User: The target is the TnpV protein from Christensenella: MIELNYLEEADGTMKPLLEVKETILPLTKYGLMRKKFLKEQMSAVYLSLQVTDSLYEHCREVETRAQDMKERVKKDLRALSKPPETEDFMEMVAYQNGIDHQAEEMVLKEIVYSKEIPTITMKKE
The starting nanobody, numbered sequentially along its chain, is: EVQLVESGGGLVQAGESLRLSCAASGSAFYSFYSGWYRQPPGKQREGVAAIFGDAMKQYAESVKGRFAISKANAKNTVYLQMNSLRPEDTAVYYCKVDRNGGEYWGQGTQVTVSS

A model of the two together, with the target as the first chain:
């Protein structure tokens, strides 16, 4: 459960800090993979993001970008390779899994496992 | 605010070759997709060939072995070499580029293959 805190506005109203805490939603697959990658392969960057309180937001940005790219790559792949004309459920599943696998490999290589140094922003409480 | 300009289209006879170029005007940028679609007369637009990232090439089955896509990063240009052209390849050919935040399309170049 997200704990609600309040911030007093200049006009005297109380504003819940829930909007500020929207960034604490759990990371999903690609965000978790990015976090692990940084910790294991780019530990100096991982530490820098940790001490600047930017690690979660970085991994969240990466997973969002990765998922968006994956869906667009899948669309482009399907435009080049039409699904089989079949009533065989397993053949259609194999086609879709093939498209998904190709798109994921690219997304992992280009985004999730990128060694590009993130911009680190110093944040104060 | 990337503008894509195709060139190299025209009228050719079956069996001949054409090379299409797609040059990006404006600032250079990284793209995770650079490729070609085509729209035959009276048909829906279909994919032809693409480069995903820097090196991963994919082709529609109907052009595999006849068409070759390439990319010159220093010139921000994507090429489509079209060999052994057939009347069925007649279409308006569109360049497409994808990056974070959006996709960009060229205005199209006509390719007409007479028998």
């Amino acid at each position: 459960m997200i704990e609600l805190n309040y911030l007093e506005e200049a006009d005297g109203t109380m504003k819940p800090l829930l909007e500020v805490k929207e960034t604490i939603l759990p990371l999903t697959k690609y965000g978790l993979m990015r976090k692990k990658f940084l910790k294991e392969q780019m530990s100096a960057v991982y530490l820098s993001l940790q001490v600047t309180d930017s690690l979660y937001e970085h991994c969240r940005e990466v997973e969002t970008r990765a998922q968006d790219m994956k869906e667009r790559v899948k669309k482009d792949l399907r435009a080049l390779s039409k699904p089989p004309e079949t009533e065989d459920f397993m053949e259609m599943v194999a086609y879709q899994n093939g498209i998904d696998h190709q798109a994921e490999e690219m997304v992992l290589k280009e985004i999730v496992y990128s060694k590009e140094i993130p911009t680190i922003t110093m944040k104060k409480e | 605010e990337v503008q894509l300009v195709e060139s190299g289209g025209g009228l050719v006879q079956a069996g001949e070759s054409l090379r299409l170029s797609c040059a990006a005007s404006g600032s250079a940028f990284y793209s995770f997709y650079s490729g070609w679609y085509r729209q035959p007369p009276g048909k829906q637009r279909e994919g032809v060939a693409a480069i995903f990232g820097d090196a991963m090439k994919q082709y529609a089955e109907s052009v595999k072995g006849r068409f070759a896509i390439s990319k010159a990063n220093a010139k921000n240009t994507v090429y489509l070499q079209m060999n052994s052209l057939r009347p069925e390849d007649t279409a308006v050919y569109y360049c497409k580029v994808d990056r974070n935040g959006g996709e960009y399309w060229g205005q199209g170049t006509q390719v007409t293959v007479s028998s």

Model: All structures and binding outcomes here are computed predictions, and none comes from an assay.

User: The first design makes Y30→I, F32→Q and Y33→F in the binder's CDR1. Y30 hydrogen-bonds to target E110, F32 lies against target M69, R72, V73 and M106, and Y33 rests on target D76. What happens to binding?

Model: It likely goes down. I30 has no lasting contact, Q32 keeps only M69, and F33 still meets D76. Polar glutamine may suit that largely hydrophobic patch poorly, though no replacement is isolated.

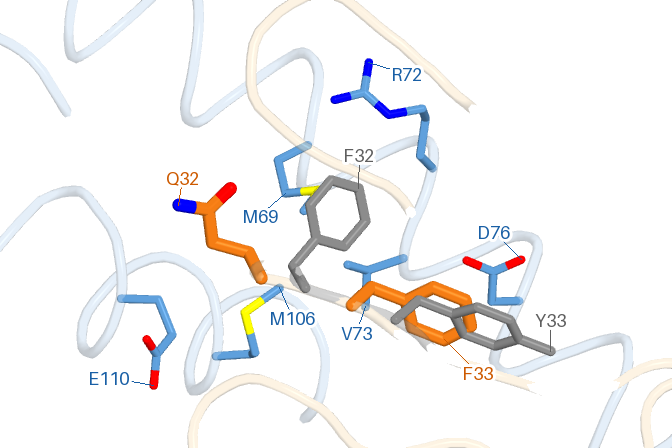
F32→Q and Y33→F near target M69, R72, V73 and D76, with old side chains gray, new ones orange and target residues blue. Here and below, any dashes link polar atoms that lie close in one sampled model; the description keeps to bonds found in a majority of the models.

User: Report the expected outcome of Y30→W alone, which changes the residue bonded to target E110.

Model: Binding is likely comparable to the start. W30 leans on E110 without the hydrogen bond, so that bond seems dispensable.

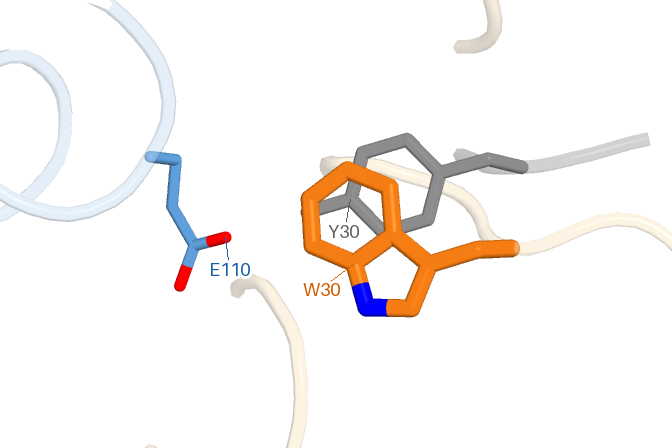
Y30→W beside target E110.

User: F32→A removes the ring touching target M69, R72, V73 and M106. Does it retain, exceed or fall short of the starting binding?

Model: It is predicted to fall short. A32 touches only M69 and E110, and a methyl group is probably too small to cover the patch.

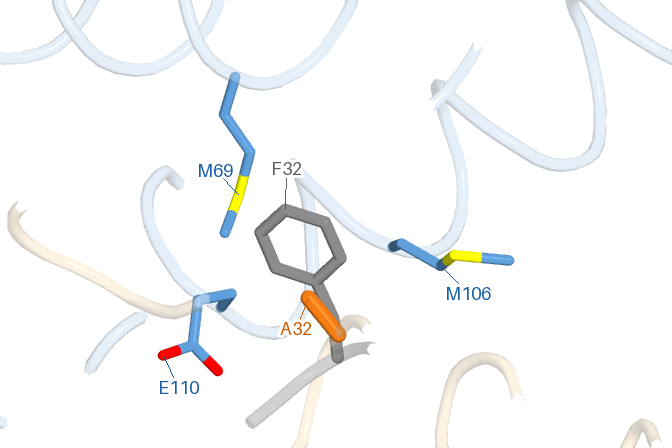
F32→A near target M69, M106 and E110, with the old binder laid onto the new pose.

User: Y33 rests on target D76. In CDR3, D98 forms a salt bridge with target R72, which G101 grazes. Do Y33→M, D98→E and G101→D leave binding intact?

Model: Yes, and they are predicted to improve it, making this the best design so far. M33 stays on D76, E98 keeps the salt bridge while also packing against R72, and D101 has no stable contact. Glutamate's extra reach may help, but credit cannot be divided among the three.

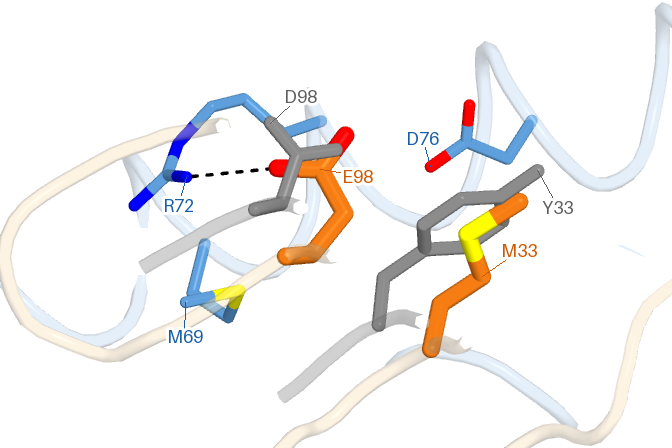
D98→E and Y33→M near target M69, R72 and D76.

User: On that design, F32 touches target M69, M106, E110 and I111, and E98 pairs with target R72. Are F32→Y and E98→K tolerated without loss of affinity?

Model: No, predicted affinity drops sharply. The binder cannot be placed reliably, so its new contacts are unknown. Lysine might be repelled by R72, although tyrosine could contribute too.

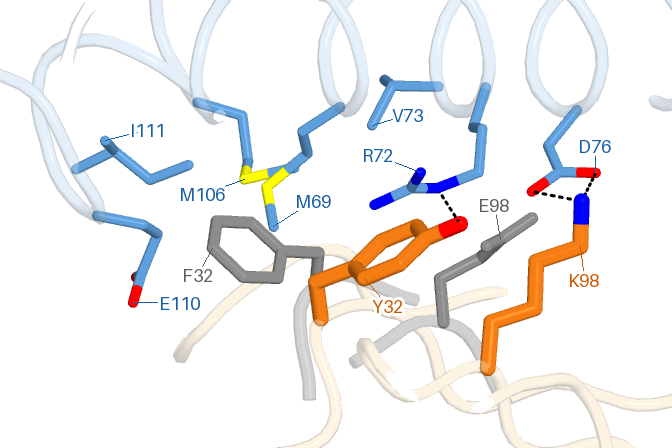
F32→Y and E98→K with target M69, R72, D76 and M106.

User: M33 sits on target D76, and the backbone of CDR3's G102 hydrogen-bonds to target R72. Is a design with M33→I and G102→E worth pursuing?

Model: No, it is expected to bind worse than the best design so far. I33 moves onto M69 and V73, and E102 loses the backbone bond. Despite its complementary charge, glutamate finds no steady hold on R72. Either replacement could be responsible.

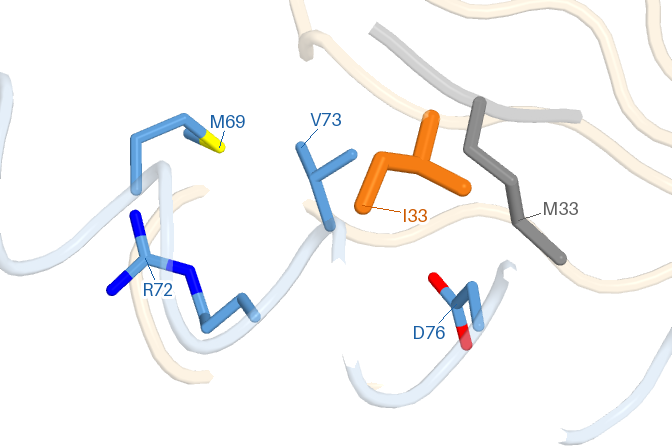
M33→I among target M69, R72, V73 and D76.

User: What happens with F32→Y and M33→Y, where F32 covers the patch around target M69 and M33 meets target D76?

Model: Binding likely goes down. Y32 stays on the patch and hydrogen-bonds to R72, and Y33 meets D76, but binder R99 loses its backbone bond to R72. An added hydrogen bond need not be a net gain, and returning to tyrosine at 33 may also carry a cost.

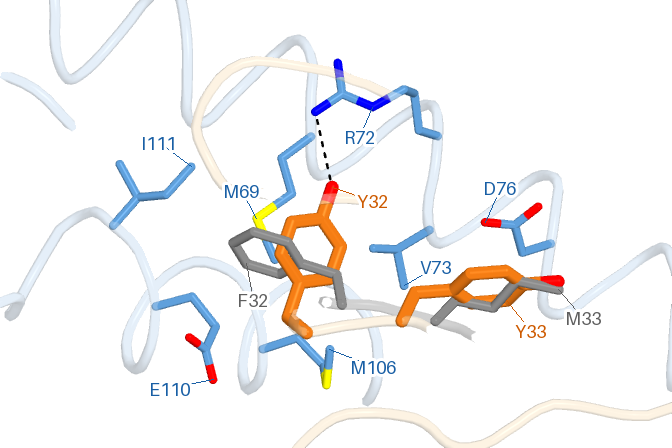
F32→Y and M33→Y near target M69, R72, D76 and M106.

User: N100 in CDR3 only brushes target R65, M69, R72 and I111. What is expected of N100→T?

Model: Binding is likely comparable to the best design so far, which keeps N100. T100 packs against R65 and makes a backbone hydrogen bond to R72, so either small polar residue seems to serve.

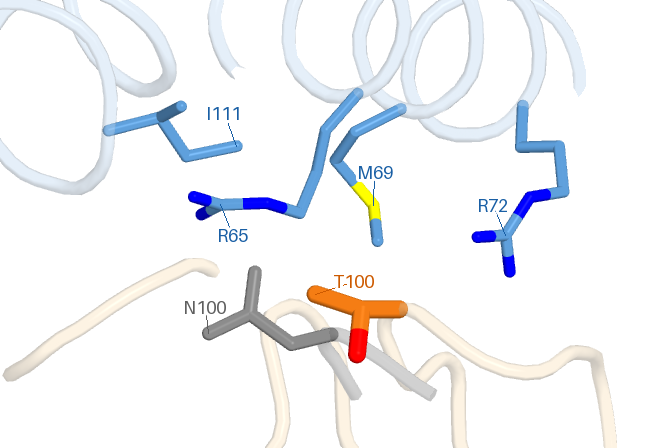
N100→T near target R65, M69, R72 and I111.

User: F32→V shrinks the side chain on target M69, M106, E110 and I111. How does it compare with the best design so far?

Model: It is predicted to retain binding. V32 keeps all those contacts except I111. Given the alanine result, the position appears to need some hydrophobic bulk, though not necessarily a ring.

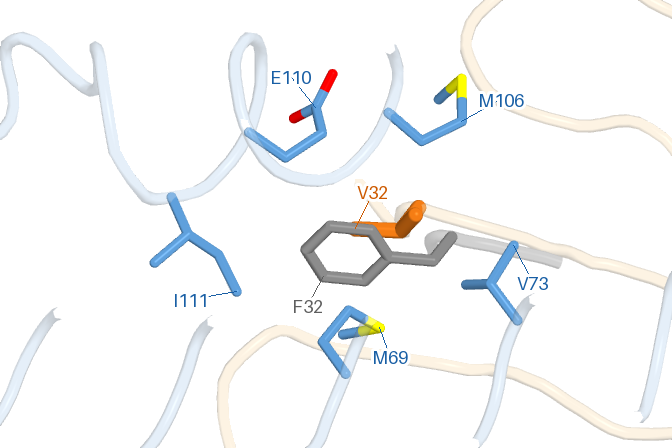
F32→V facing target M69, M106, E110 and I111.

User: Q58 in CDR2 lies against target L80, and G102 bonds to target R72. Do Q58→I and G102→E leave binding intact?

Model: No, they likely impair it. I58 contacts both L77 and L80, a reasonable hydrophobic match, but E102 hardly reaches R72. Both designs containing G102→E fare worse, which casts suspicion on that replacement.

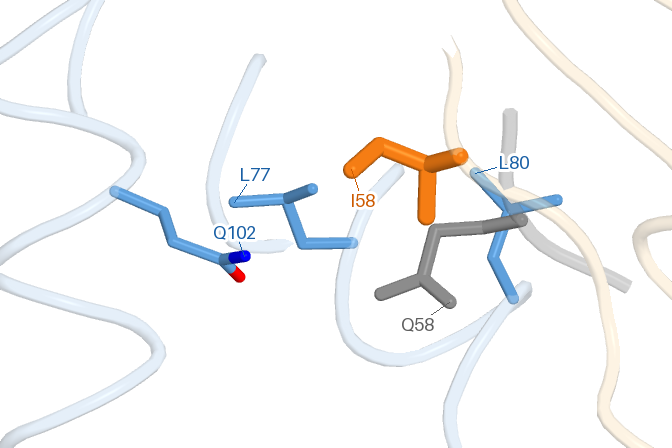
Q58→I near target L77, L80 and Q102.

User: F32 covers the M69 patch, and the backbone of CDR3's R99 bonds to target R72. Are F32→T and R99→T tolerated?

Model: No, affinity is predicted to fall. T32 only skims M69 and R72, and T99 has no lasting contact. Threonine is about valine's size, so its polarity may be the problem at 32, but the lost bond at 99 could matter too.

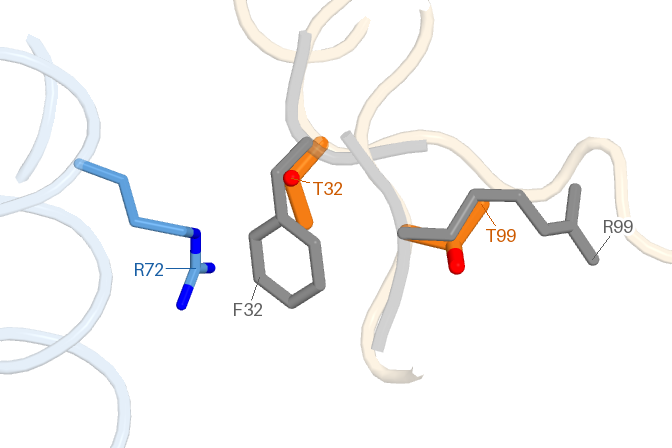
F32→T and R99→T near target R72, with the old binder laid onto the new pose.

User: F52 in CDR2 spans target V73, D76, L77, L80 and M106. Is F52→W worth pursuing?

Model: Not for binding, which is modelled as about unchanged, so F52 stays. W52 keeps those contacts apart from L80. This helical surface seems to accept a larger ring without rewarding it.

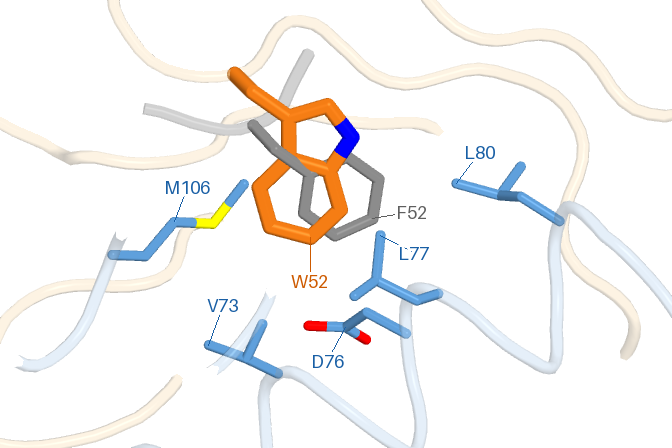
F52→W against target V73, D76, L77, L80 and M106.

User: What happens with G102→L alone, at the glycine whose backbone bonds to target R72?

Model: Binding likely goes down. L102 loses the bond, and binder F32 slips off M106 and I111. Since the glutamate designs also suffer, the loop may need a backbone shape that glycine adopts most easily.

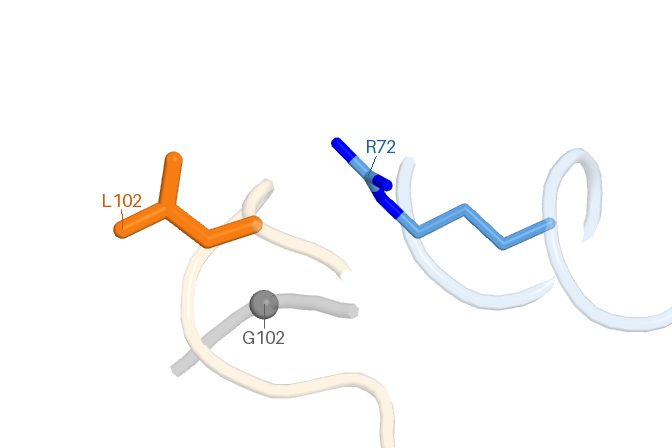
G102→L beside target R72.

User: Y30 now just leans on target E110, and E103 in CDR3 grazes target R72. Report the expected outcome of Y30→R with E103→S.

Model: Binding is likely improved, and this becomes the best design so far. R30 forms a salt bridge with E116 in a target loop, while S103 remains marginal to R72. A long, positive side chain plausibly suits this acidic area, though serine's share is unknown.

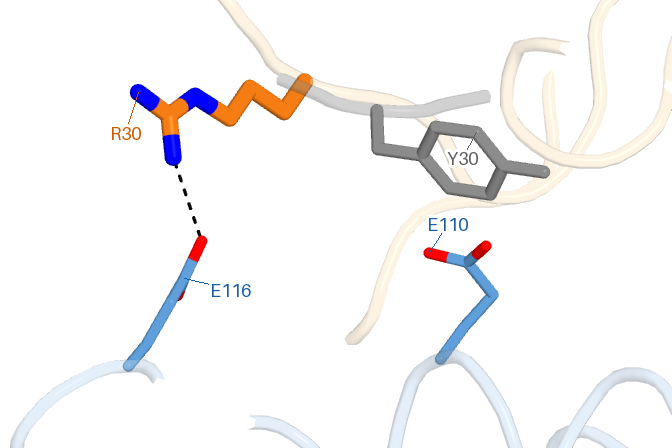
Y30→R near target E110 and E116.

User: E98 pairs with target R72 but also sits against the negative D76. Does E98→L retain, exceed or fall short of the new design's binding?

Model: It is predicted to retain it, and E98 stays. L98 packs against M69, R72 and V73. Hydrophobic contact and relief from D76's like charge may offset the lost salt bridge.

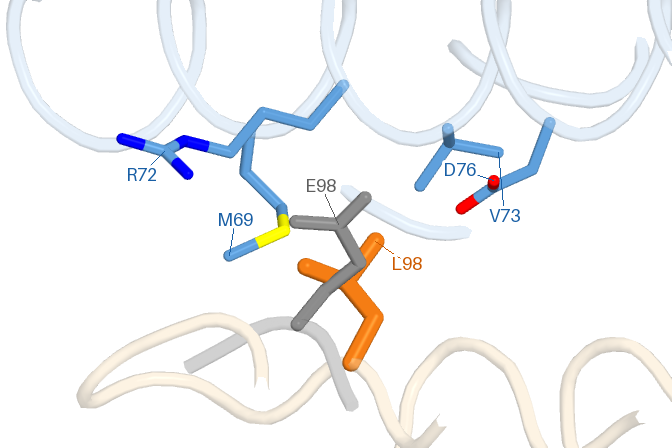
E98→L among target M69, R72, V73 and D76.

User: Y59 in CDR2 scarcely touches target L80. Does Y59→G leave binding intact?

Model: Yes, and it is predicted to improve it, so it is carried forward. G59 is just as peripheral, and its own contacts do not explain the gain. Elsewhere, binder R30 adds a salt bridge to E110 and binder D54 a backbone hydrogen bond to it, perhaps through a shift in pose.

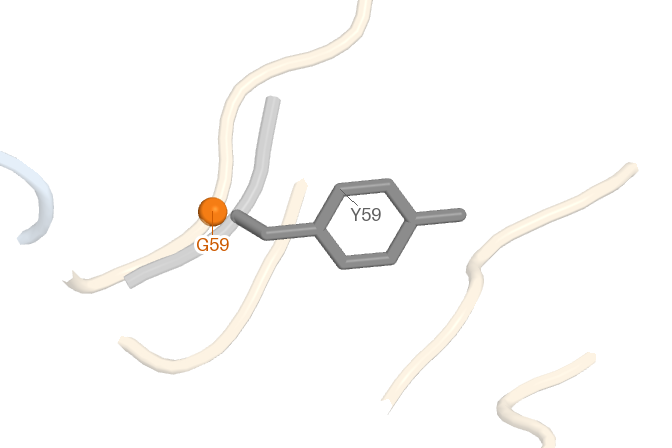
Y59→G, with no target residue close enough to be drawn.

User: Which design is best overall, and what does this target want from a binder?

Model: The best carries Y30→R, Y33→M, Y59→G, D98→E, G101→D and E103→S. It has a confidently modelled interface and is predicted to bind far better than the start.

Its sequence is: EVQLVESGGGLVQAGESLRLSCAASGSAFRSFMSGWYRQPPGKQREGVAAIFGDAMKQGAESVKGRFAISKANAKNTVYLQMNSLRPEDTAVYYCKVERNDGSYWGQGTQVTVSS

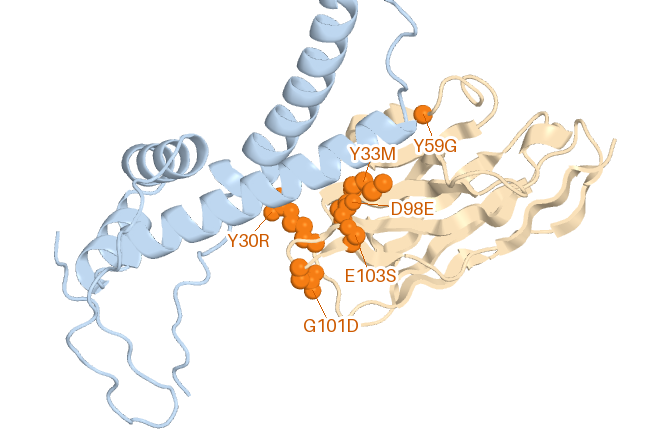
The whole final complex, target pale blue and binder pale orange, with side chains that differ from the start as orange spheres.

The predictions favor hydrophobic cover of the target's helices: phenylalanine or valine at binder position 32, against M69 and M106, and a large aromatic at 52, over V73 and L77. Target D76 is held by binder M33, a hydrogen bond from Y37 and a salt bridge from K96, while G47's backbone bonds to target A79. Y37, G47 and K96 are never varied, so their importance is untested.

Around target R72, the predictions favor glutamate or leucine at 98 and glycine at 102, with backbone bonds from R99 and G102 in the best design. That design also has arginine at 30, facing target E110 and E116, and glycine at 59.

They argue against alanine at 32 and against replacing G102. Polar residues at 32 and lysine at 98 also look unfavorable, though they appear only alongside other replacements.